An arginine, one of two lying side by side in a loop, stood out at this site on a YdaS family helix-turn-helix protein from Parasutterella. The binder was an antibody Fv, numbered here sequentially along each chain. Every structure and every effect on binding came from a computational model, and none was measured.

Target sequence: MNLKDYCSFLKEAGVADPRRYLATELGLSKATINSYICGRRLISPENCLTLVNLSRGHLSCEELRPDIPWKFAQLDRSNAETGRLKKEIKQYLSCPGAEALTA

Starting Fv: VH: EVKLEESGGGLVQPGGSMKLSCAASGFDFDYSRMDWVRQSPEKGLEWVAEIDTEDDGAATNYAESVKGRFTISRDDSRSVVYLQMNNLKPEDTGIYYCTGQDMEYWGQGTTLTVSS VL: DIVLTQSPASLAVSLGQRATISCRASESILKDGAYQLNWFQQKAGQPPKFLIYAASRRLSGVPARFSGSGSGTDFSLIIHPVEEDDTAVYFCQQSYQKPYTFGGGTKLEIK

The predicted pose of the binder on its target:
């Protein structure tokens, strides 16, 4: 799902203001979240990873930034930093909260 | 549909003041960073000022040519953005556009003429 | 400030042919894997209309005959096939860093 669809999901799940919620959780401005959803700012790779973690895998980097060759970027950056990021995503998806998002 | 409507332009003498307003509708104004952009034959399109949402602290940024003379402000409950312009100079002459959502939305503009 | 240099200043193109408008940035505008270069169309008596962002991405509702390309500091807006409605001035704009700056414009006429 894209970020706009995820905001709709959060609203149906009882989050009164999904964009404010995401801004608070990410340490970003509401205007930045709005620019990601409605405006012309592209989500940074770092914020893509954070959104994947926060959403418990409902979002994916390939859906958030389909123009970035995430698989080739990983191959080009096959180093400790890339491995660390993969571990963080995997750990995040293993949290108990991930099952709540799939229910 | 999205609508941005500027007002408050006109003729003013050098050294004078003018306040522009922009009424917004049809989008989530209280989540949108807003900008003023001006256009003149001599300078073309020129970004003037930006303001974040009130919930983001209404932080402002200005072009160097207008710093200290212009003040951008907003009222999110009324969906209006303002530009207070003081100590106006002939070089400030132009069409002033209100823009929203990273310059995706533009008003029709309001004309400011600074001339004696 | 990042200077955007457009060429040519004006361009006359036959109906149905290709128009190519160039924009060169004075320094890199690459951020997060995307060039922060935008294209606007301005018809006489109207505000600018946003056409293309991130160098090559069309906004919804922009016809496929408008395309953007480029890399490094050299960018192009391509209009093919040119239609009568395309008579306008075209501006590039960078959103990489403040102050956001615009190119000087390229006037397109249909001959």
């Amino acid at each position: 799902m894209n970020l706009k669809d995820y905001c709709s999901f959060l609203k149906e799940a009882g989050v009164a203001d999904p964009r404010r919620y995401l801004a608070t959780e990410l340490g970003l401005s509401k205007a930045t979240i709005n620019s990601y959803i409605c405006g012309r700012r592209l989500i940074s790779p770092e914020n893509c990873l954070t959104l994947v973690n926060l959403s418990r895998g409902h979002l994916s980097c390939e859906e958030l930034r389909p123009d970035i060759p995430w698989k080739f970027a990983q191959l080009d950056r096959s180093n400790a930093e890339t491995g660390r990021l993969k571990k963080e995503i995997k750990q995040y998806l293993s949290c108990p909260g991930a099952e709540a998002l799939t229910a | 549909e999205v609508k941005l409507e500027e007002s408050g332009g006109g003729l003013v003498q050098p050294g004078g003041s003018m306040k522009l307003s922009c009424a917004a509708s049809g989008f989530d104004f209280d989540y949108s960073r807003m900008d003023w952009v001006r256009q003149s034959p001599e300078k073309g399109l020129e970004w003037v000022a930006e303001i974040d949402t009130e919930d983001d602290g209404a932080a402002t940024n200005y072009a160097e040519s207008v710093k200290g003379r212009f003040t951008i402000s907003r009222d999110d409950s009324r969906s209006v953005v303002y530009l207070q312009m003081n100590n106006l100079k002939p070089e400030d002459t132009g069409i002033y556009y209100c823009t929203g959502q990273d310059m995706e939305y533009w008003g029709q503009g309001t004309t400011l003429t600074v001339s004696s | 400030d990042i200077v955007l240099t457009q060429s040519p200043a004006s361009l006359a193109v036959s109906l149905g042919q290709r128009a190519t408008i160039s924009c060169r940035a004075s320094e890199s505008i690459l951020k997060d894997g995307a060039y922060q270069l935008n294209w606007f169309q301005q018809k006489a008596g109207q505000p600018p209309k946003f056409l293309i962002y991130a160098a090559s991405r069309r906004l919804s509702g922009v016809p496929a005959r408008f395309s953007g390309s480029g890399s490094g500091t050299d960018f192009s807006l391509i209009i093919h096939p040119v239609e009568e409605d395309d008579t306008a001035v075209y501006f590039c704009q960078q959103s990489y860093q403040k102050p956001y700056t615009f190119g000087g414009g390229t006037k397109l006429e249909i001959k």

Each round changed the incumbent, the best design up to that point, and was compared with it.

Round 1 made light-chain Y96F in CDR-L3, where the tyrosine had no stable contact with the target. Predicted affinity was maintained, and the incumbent stayed. The phenylalanine made no lasting contact either, so the hydroxyl probably mattered little.

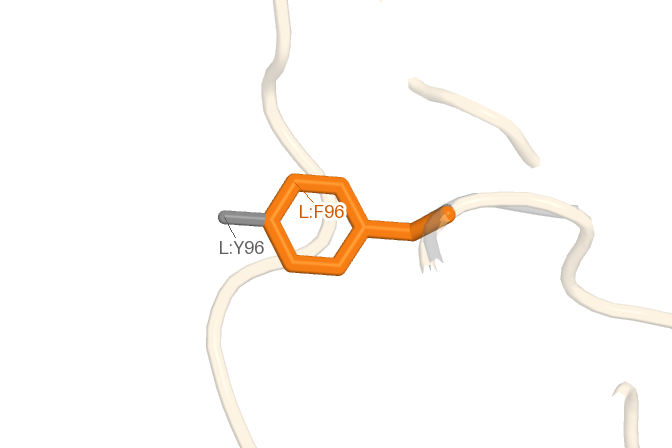
Light-chain Y96F, with the old side chain gray and the new one orange; target residues, blue in the close-ups, are too distant to appear here. In every panel, a dashed line is a polar contact in that particular model; some don't hold up in repeat predictions, and the text doesn't count them.

Round 2 made heavy-chain Y31E in CDR-H1. The tyrosine hydrogen-bonded to target Asp17, lay against Asp17, Arg19, Lys30 and Asn34, and bonded to Asn34 through its backbone. The model suggested far lower affinity and gave no reliable pose. Glutamate presumably gave up the ring's broad packing while bringing a negative charge near target Asp17.

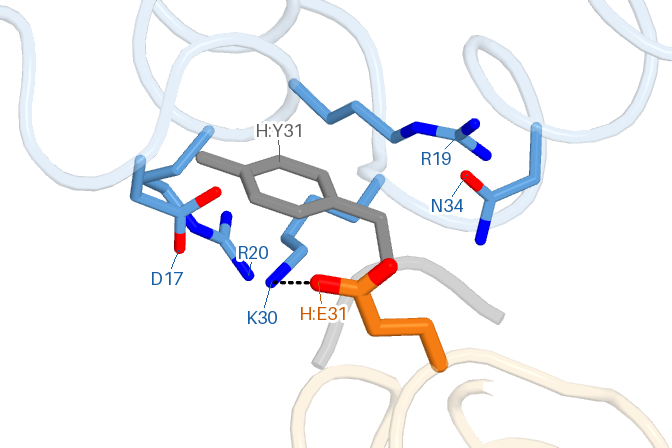
Heavy-chain Y31E with target Asp17, Arg19, Arg20, Lys30 and Asn34.

Round 3 made heavy-chain Y31F+R33Y+D55E. Tyr31 had the contacts just described. Arg33, also in CDR-H1, hydrogen-bonded to target Ser29 and touched Ala31, but sat near the like charge of Arg41. Asp55 in CDR-H2 formed a salt bridge with target Lys30. This form was predicted to perform on a par with the incumbent and was not kept.

Phe31 retained the packing except against target Asp17, and lost the hydrogen bonds. Tyr33 bonded to target Ser29 and Thr32 and rested on Arg41, which gained a salt bridge from heavy-chain Glu50. Glu55 paired with target Arg20 and Lys30 but approached Asp17, and heavy-chain Asp28 lost its bridge to target Arg19. Gains and losses may have cancelled.

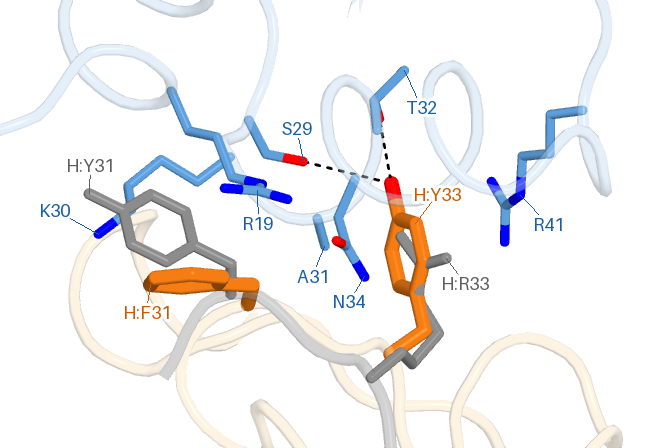
Heavy-chain Y31F and R33Y with target Arg19, Ser29, Lys30, Ala31, Thr32, Asn34 and Arg41.

Round 4 made heavy-chain D56H in CDR-H2. The aspartate lay against target Ser29 and Lys30 and hydrogen-bonded to the backbone of Lys30 and Ala31. The computed change in binding was an increase, and this became the incumbent.

Histidine touched only target Ser29, so the benefit probably came from the loop resettling. Heavy-chain Asp52 now bonded to target Ser29, Thr53 met target Ala31, and Glu54 paired with target Arg20, although Asp55 lost its salt bridge.

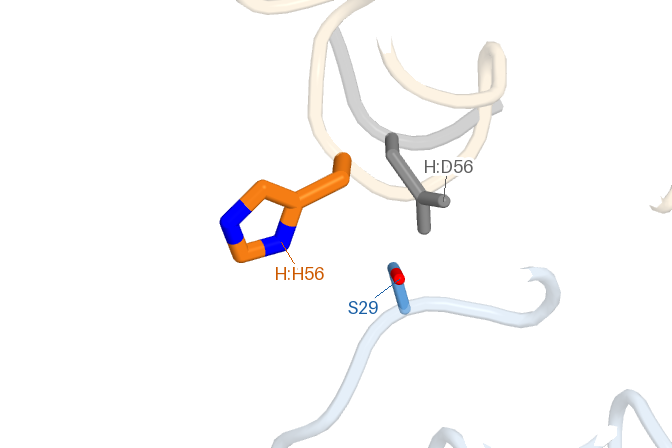
Heavy-chain D56H beside target Ser29.

Round 5 made heavy-chain R33K+T53P+D102E. Arg33 hydrogen-bonded to target Ser29 and Thr32, Thr53 rested on target Ala31, and Asp102 in CDR-H3 engaged target Ser35 and Arg41. Predicted affinity showed a steep decline from the incumbent.

The pose shifted. Glu102 kept both partners and Pro53 lay against target Lys30 and Ala31, but Lys33 only grazed Ala31, and the new bonds from heavy-chain Asp52 and Glu54 to target Ser29 and Arg20 disappeared. Losing these polar anchors was a plausible cause, though no change could be singled out.

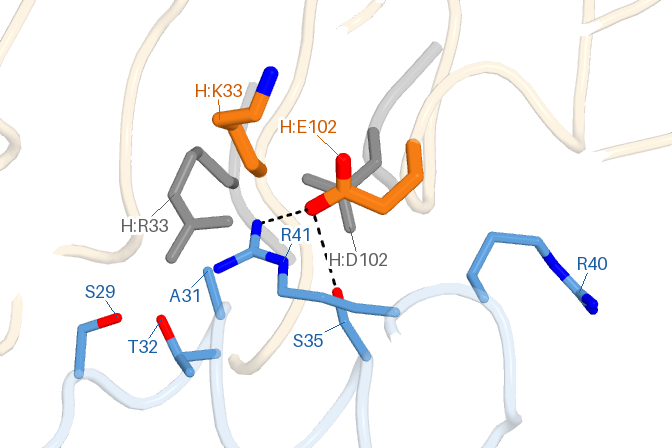
Heavy-chain D102E and R33K with target Ser29, Ala31, Thr32, Ser35, Arg40 and Arg41.

Round 6 made heavy-chain D52R+D55T with light-chain Y53W. Asp52 bonded to target Ser29, and Asp55 contacted target Ser29 and Lys30. Tyr53, a framework residue, lay against target Gly39 and Arg40 and bonded to the Gly39 backbone. Expected affinity decreased sharply, and no credible pose emerged. Removing two acids and adding an arginine likely suited this basic surface poorly, though the bulky tryptophan may have contributed.

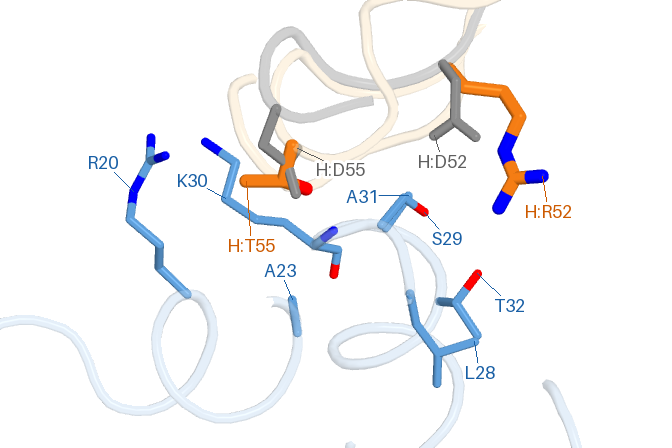
Heavy-chain D55T and D52R near target Arg20, Ser29, Lys30, Ala31 and Thr32.

Round 7 made heavy-chain D30L with light-chain D32P+Y53H. Asp30 bonded through its backbone to target Lys30. Asp32 in CDR-L1 did the same to target Arg65 and touched Ser44 and Pro45, while Tyr53 still met target Gly39 and Arg40. The model put affinity far below the incumbent's and could not settle on a pose. Proline lacks an amide hydrogen and restricts the backbone, so it may have disturbed CDR-L1, but it was not tested alone.

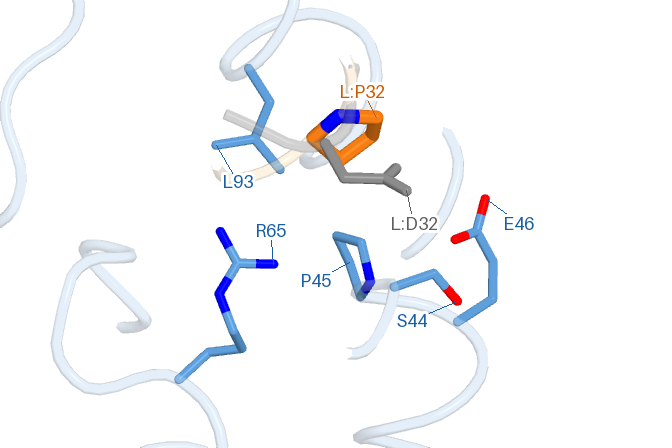
Light-chain D32P near target Ser44, Pro45, Glu46 and Arg65.

Round 8 made heavy-chain T53S, at the threonine resting on target Ala31. This form was predicted to perform much worse than the incumbent, with no dependable pose. The loss of one methyl group at a small contact did not readily explain so large a drop.

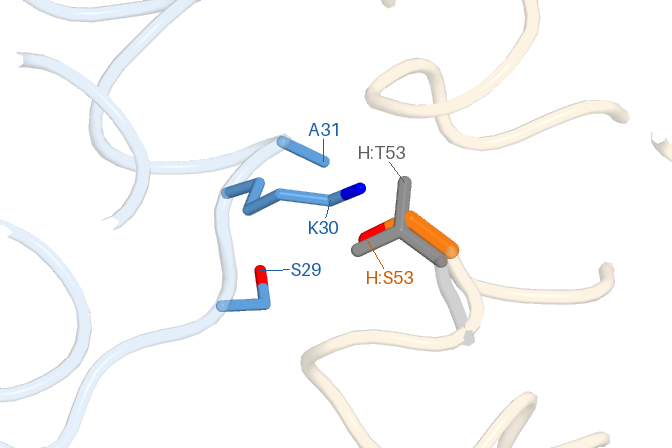
Heavy-chain T53S with target Ser29, Lys30 and Ala31.

Round 9 made heavy-chain D28W in CDR-H1, where the aspartate formed a salt bridge with target Arg19. The computed change in binding was a large decrease, and the Fv could not be placed with certainty. Since round 3 had lost the same bridge without a net penalty, the indole's bulk may have mattered as well as the missing charge.

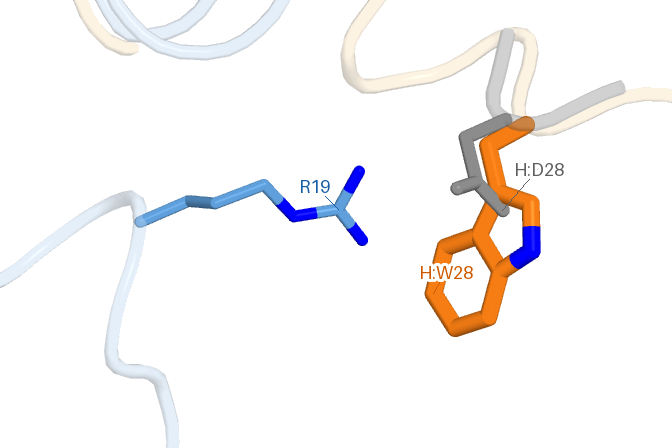
Heavy-chain D28W beside target Arg19.

Round 10 made heavy-chain E54D+Q101E. Glu54 bridged target Arg20 and Lys30, while Gln101 in CDR-H3 bonded to target Asn34 and touched Cys38. Predicted affinity declined from the incumbent.

The shorter Asp54 reached only target Lys30. Glu101 kept target Asn34 and gained a salt bridge to Arg40 but left Cys38, and heavy-chain Tyr31 stopped packing against target Asp17. The new charge pair apparently did not cover these losses.

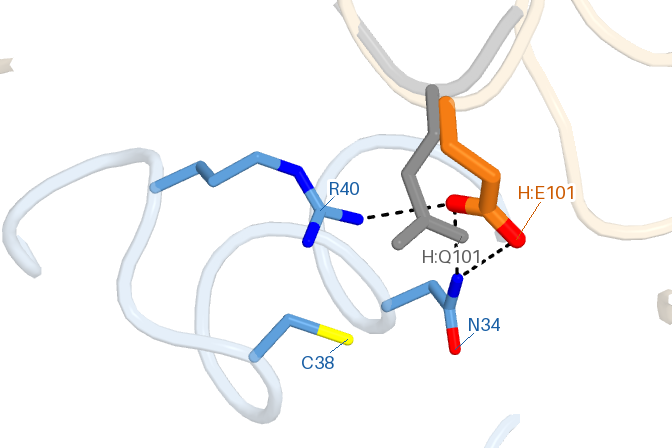
Heavy-chain Q101E with target Asn34, Cys38 and Arg40.

Round 11 made heavy-chain R33Y+T53S. Arg33 bonded to target Ser29 and Thr32, close to the positive Arg41, and Thr53 touched target Ala31. Modelled affinity increased, and the pair entered the incumbent.

Tyr33 lay against target Ala31 and Arg41 and hydrogen-bonded to Thr32 and Arg41. Ser53 bonded to the backbone of target Lys30 and Ala31. Heavy-chain Glu50 again paired with target Arg41, while heavy-chain Glu54 lost both salt bridges. T53S alone had fared badly, so the tyrosine probably relieved charge repulsion and gave the serine a setting in which it fitted.

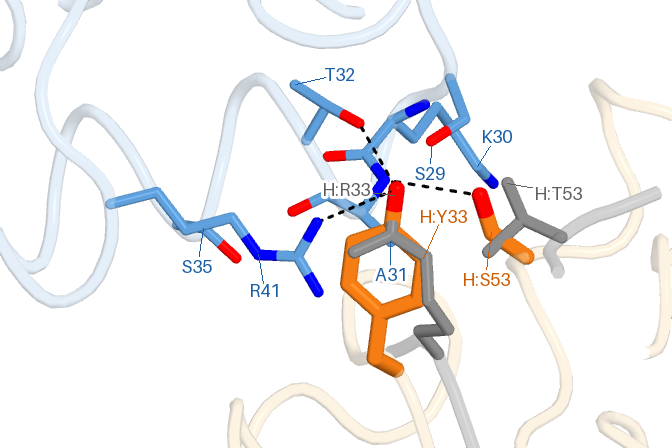
Heavy-chain R33Y and T53S with target Lys30, Ala31, Thr32 and Arg41.

Round 12 made heavy-chain Y31S+Y33N+S53N. Tyr31 covered target Arg19, Lys30 and Asn34, Tyr33 held target Thr32 and Arg41, and Ser53 bonded to the target backbone. The model suggested much weaker binding and offered no trustworthy pose. Replacing both rings with small polar groups probably removed too much packing surface.

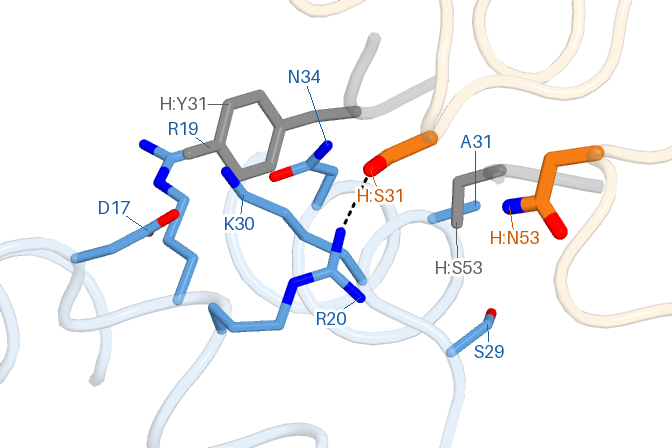
Heavy-chain Y31S and S53N with target Asp17, Arg19, Lys30, Ala31 and Asn34.

Round 13 made heavy-chain A58P with light-chain L30M+Y53H. Ala58 in CDR-H2 had no stable contact, Leu30 in CDR-L1 only brushed target Leu93 and Cys95, and Tyr53 rested on target Gly39. This form was predicted to outperform the incumbent and replaced it.

His53 hydrogen-bonded to target Arg40, while Pro58 and Met30 made no lasting contacts. Heavy-chain Asp55 exchanged its earlier contacts for salt bridges to target Arg20 and Lys30. Either the histidine's bond or a reshaped CDR-H2 could have helped. Y53H had also been in round 7, so it was no guarantee of improvement.

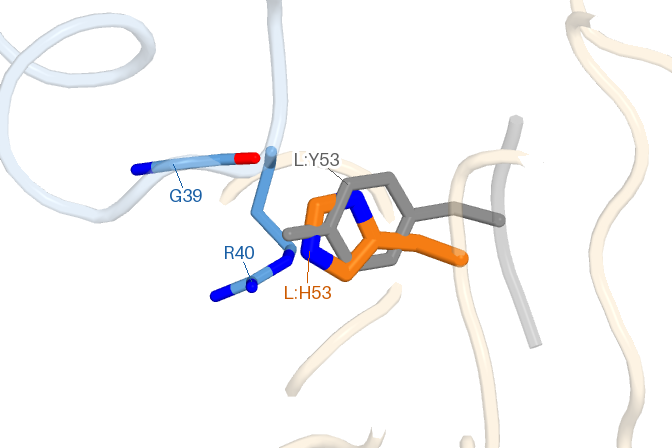
Light-chain Y53H with target Gly39 and Arg40.

Round 14 made heavy-chain Q101S+D102W. Gln101 contacted target Asn34 and Cys38, and Asp102 bonded to target Ser35, touched Arg40 and formed a salt bridge with Arg41. The computed change in binding was a heavy loss.

Ser101 scarcely reached target Arg40, and Trp102 lay against target Ser35 and Arg41 without polar bonds. Both CDR-H1 tyrosines also lost a hydrogen bond. Bulk seemed a poor substitute for the polar network of CDR-H3.

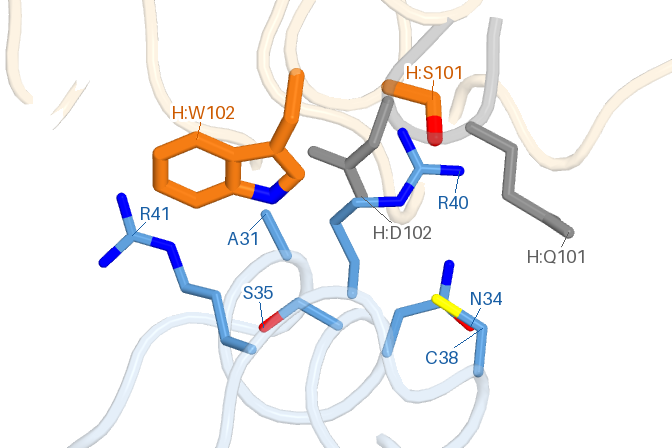
Heavy-chain D102W and Q101S with target Asn34, Ser35, Cys38, Arg40 and Arg41.

Round 15 made heavy-chain Y33F+S53P with light-chain D32Y. Tyr33 bonded to target Thr32 and Arg41, Ser53 touched target Ala31, and Asp32 met target Ser44, Pro45 and Arg65. Predicted affinity fell below the incumbent's.

Tyr32 reproduced the aspartate's contacts and Pro53 lay against target Lys30 and Ala31. Phe33 kept its packing but lost both hydrogen bonds, and heavy-chain Gln101 let go of target Asn34. The missing hydroxyl was a likely contributor, though it was not isolated.

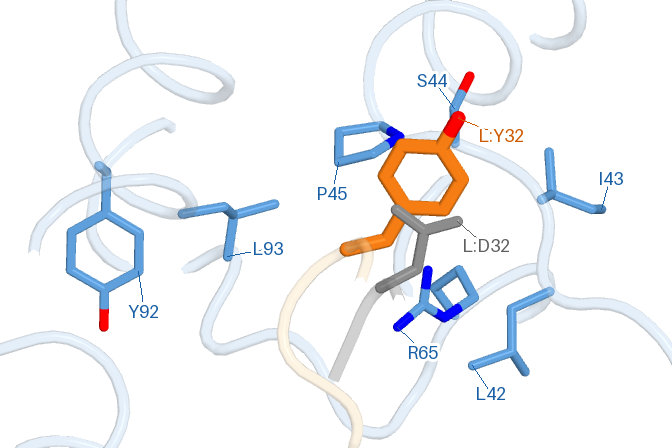
Light-chain D32Y with target Ser44, Pro45 and Arg65.

The best design overall came from round 13. It carried heavy-chain R33Y+T53S+D56H+A58P and light-chain L30M+Y53H, and was predicted to bind far better than the starting Fv, with a well-defined modelled interface.

Final Fv: VH: EVKLEESGGGLVQPGGSMKLSCAASGFDFDYSYMDWVRQSPEKGLEWVAEIDSEDHGPATNYAESVKGRFTISRDDSRSVVYLQMNNLKPEDTGIYYCTGQDMEYWGQGTTLTVSS VL: DIVLTQSPASLAVSLGQRATISCRASESIMKDGAYQLNWFQQKAGQPPKFLIHAASRRLSGVPARFSGSGSGTDFSLIIHPVEEDDTAVYFCQQSYQKPYTFGGGTKLEIK

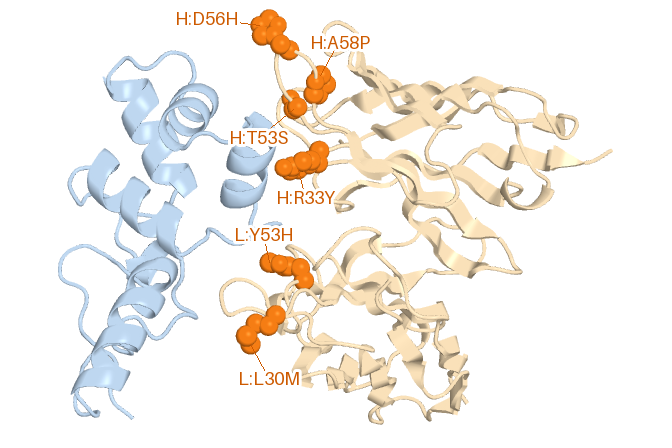
The final complex, with the target pale blue, the binder pale orange and side chains differing from the start as orange spheres.

The predictions favored two aromatic anchors surrounded by acids. Heavy-chain position 31 suited a ring across target Arg19, Lys30 and Asn34. Position 33 suited tyrosine, bonding to target Thr32 and Arg41, when paired with serine at 53. Heavy-chain acids met the target's positive charges: Asp28 at Arg19, Asp55 at Arg20 and Lys30, Glu50 and Asp102 at Arg41, and Glu104 at Arg40. Heavy-chain Asp52 and Gln101 supplied hydrogen bonds to target Ser29 and Asn34, and histidine was preferred to aspartate at heavy-chain 56. On the other side, light-chain His53 met target Arg40 and light-chain Arg57 paired with target Asp67.

The predictions disfavored an acid at heavy-chain 31 and tryptophan at heavy-chain 28. With less certainty, because the changes came in groups, they also disfavored shrinking the rings, adding positive charge to CDR-H2, proline at heavy-chain 53 or light-chain 32, and trading the polar contacts of CDR-H3 for bulk.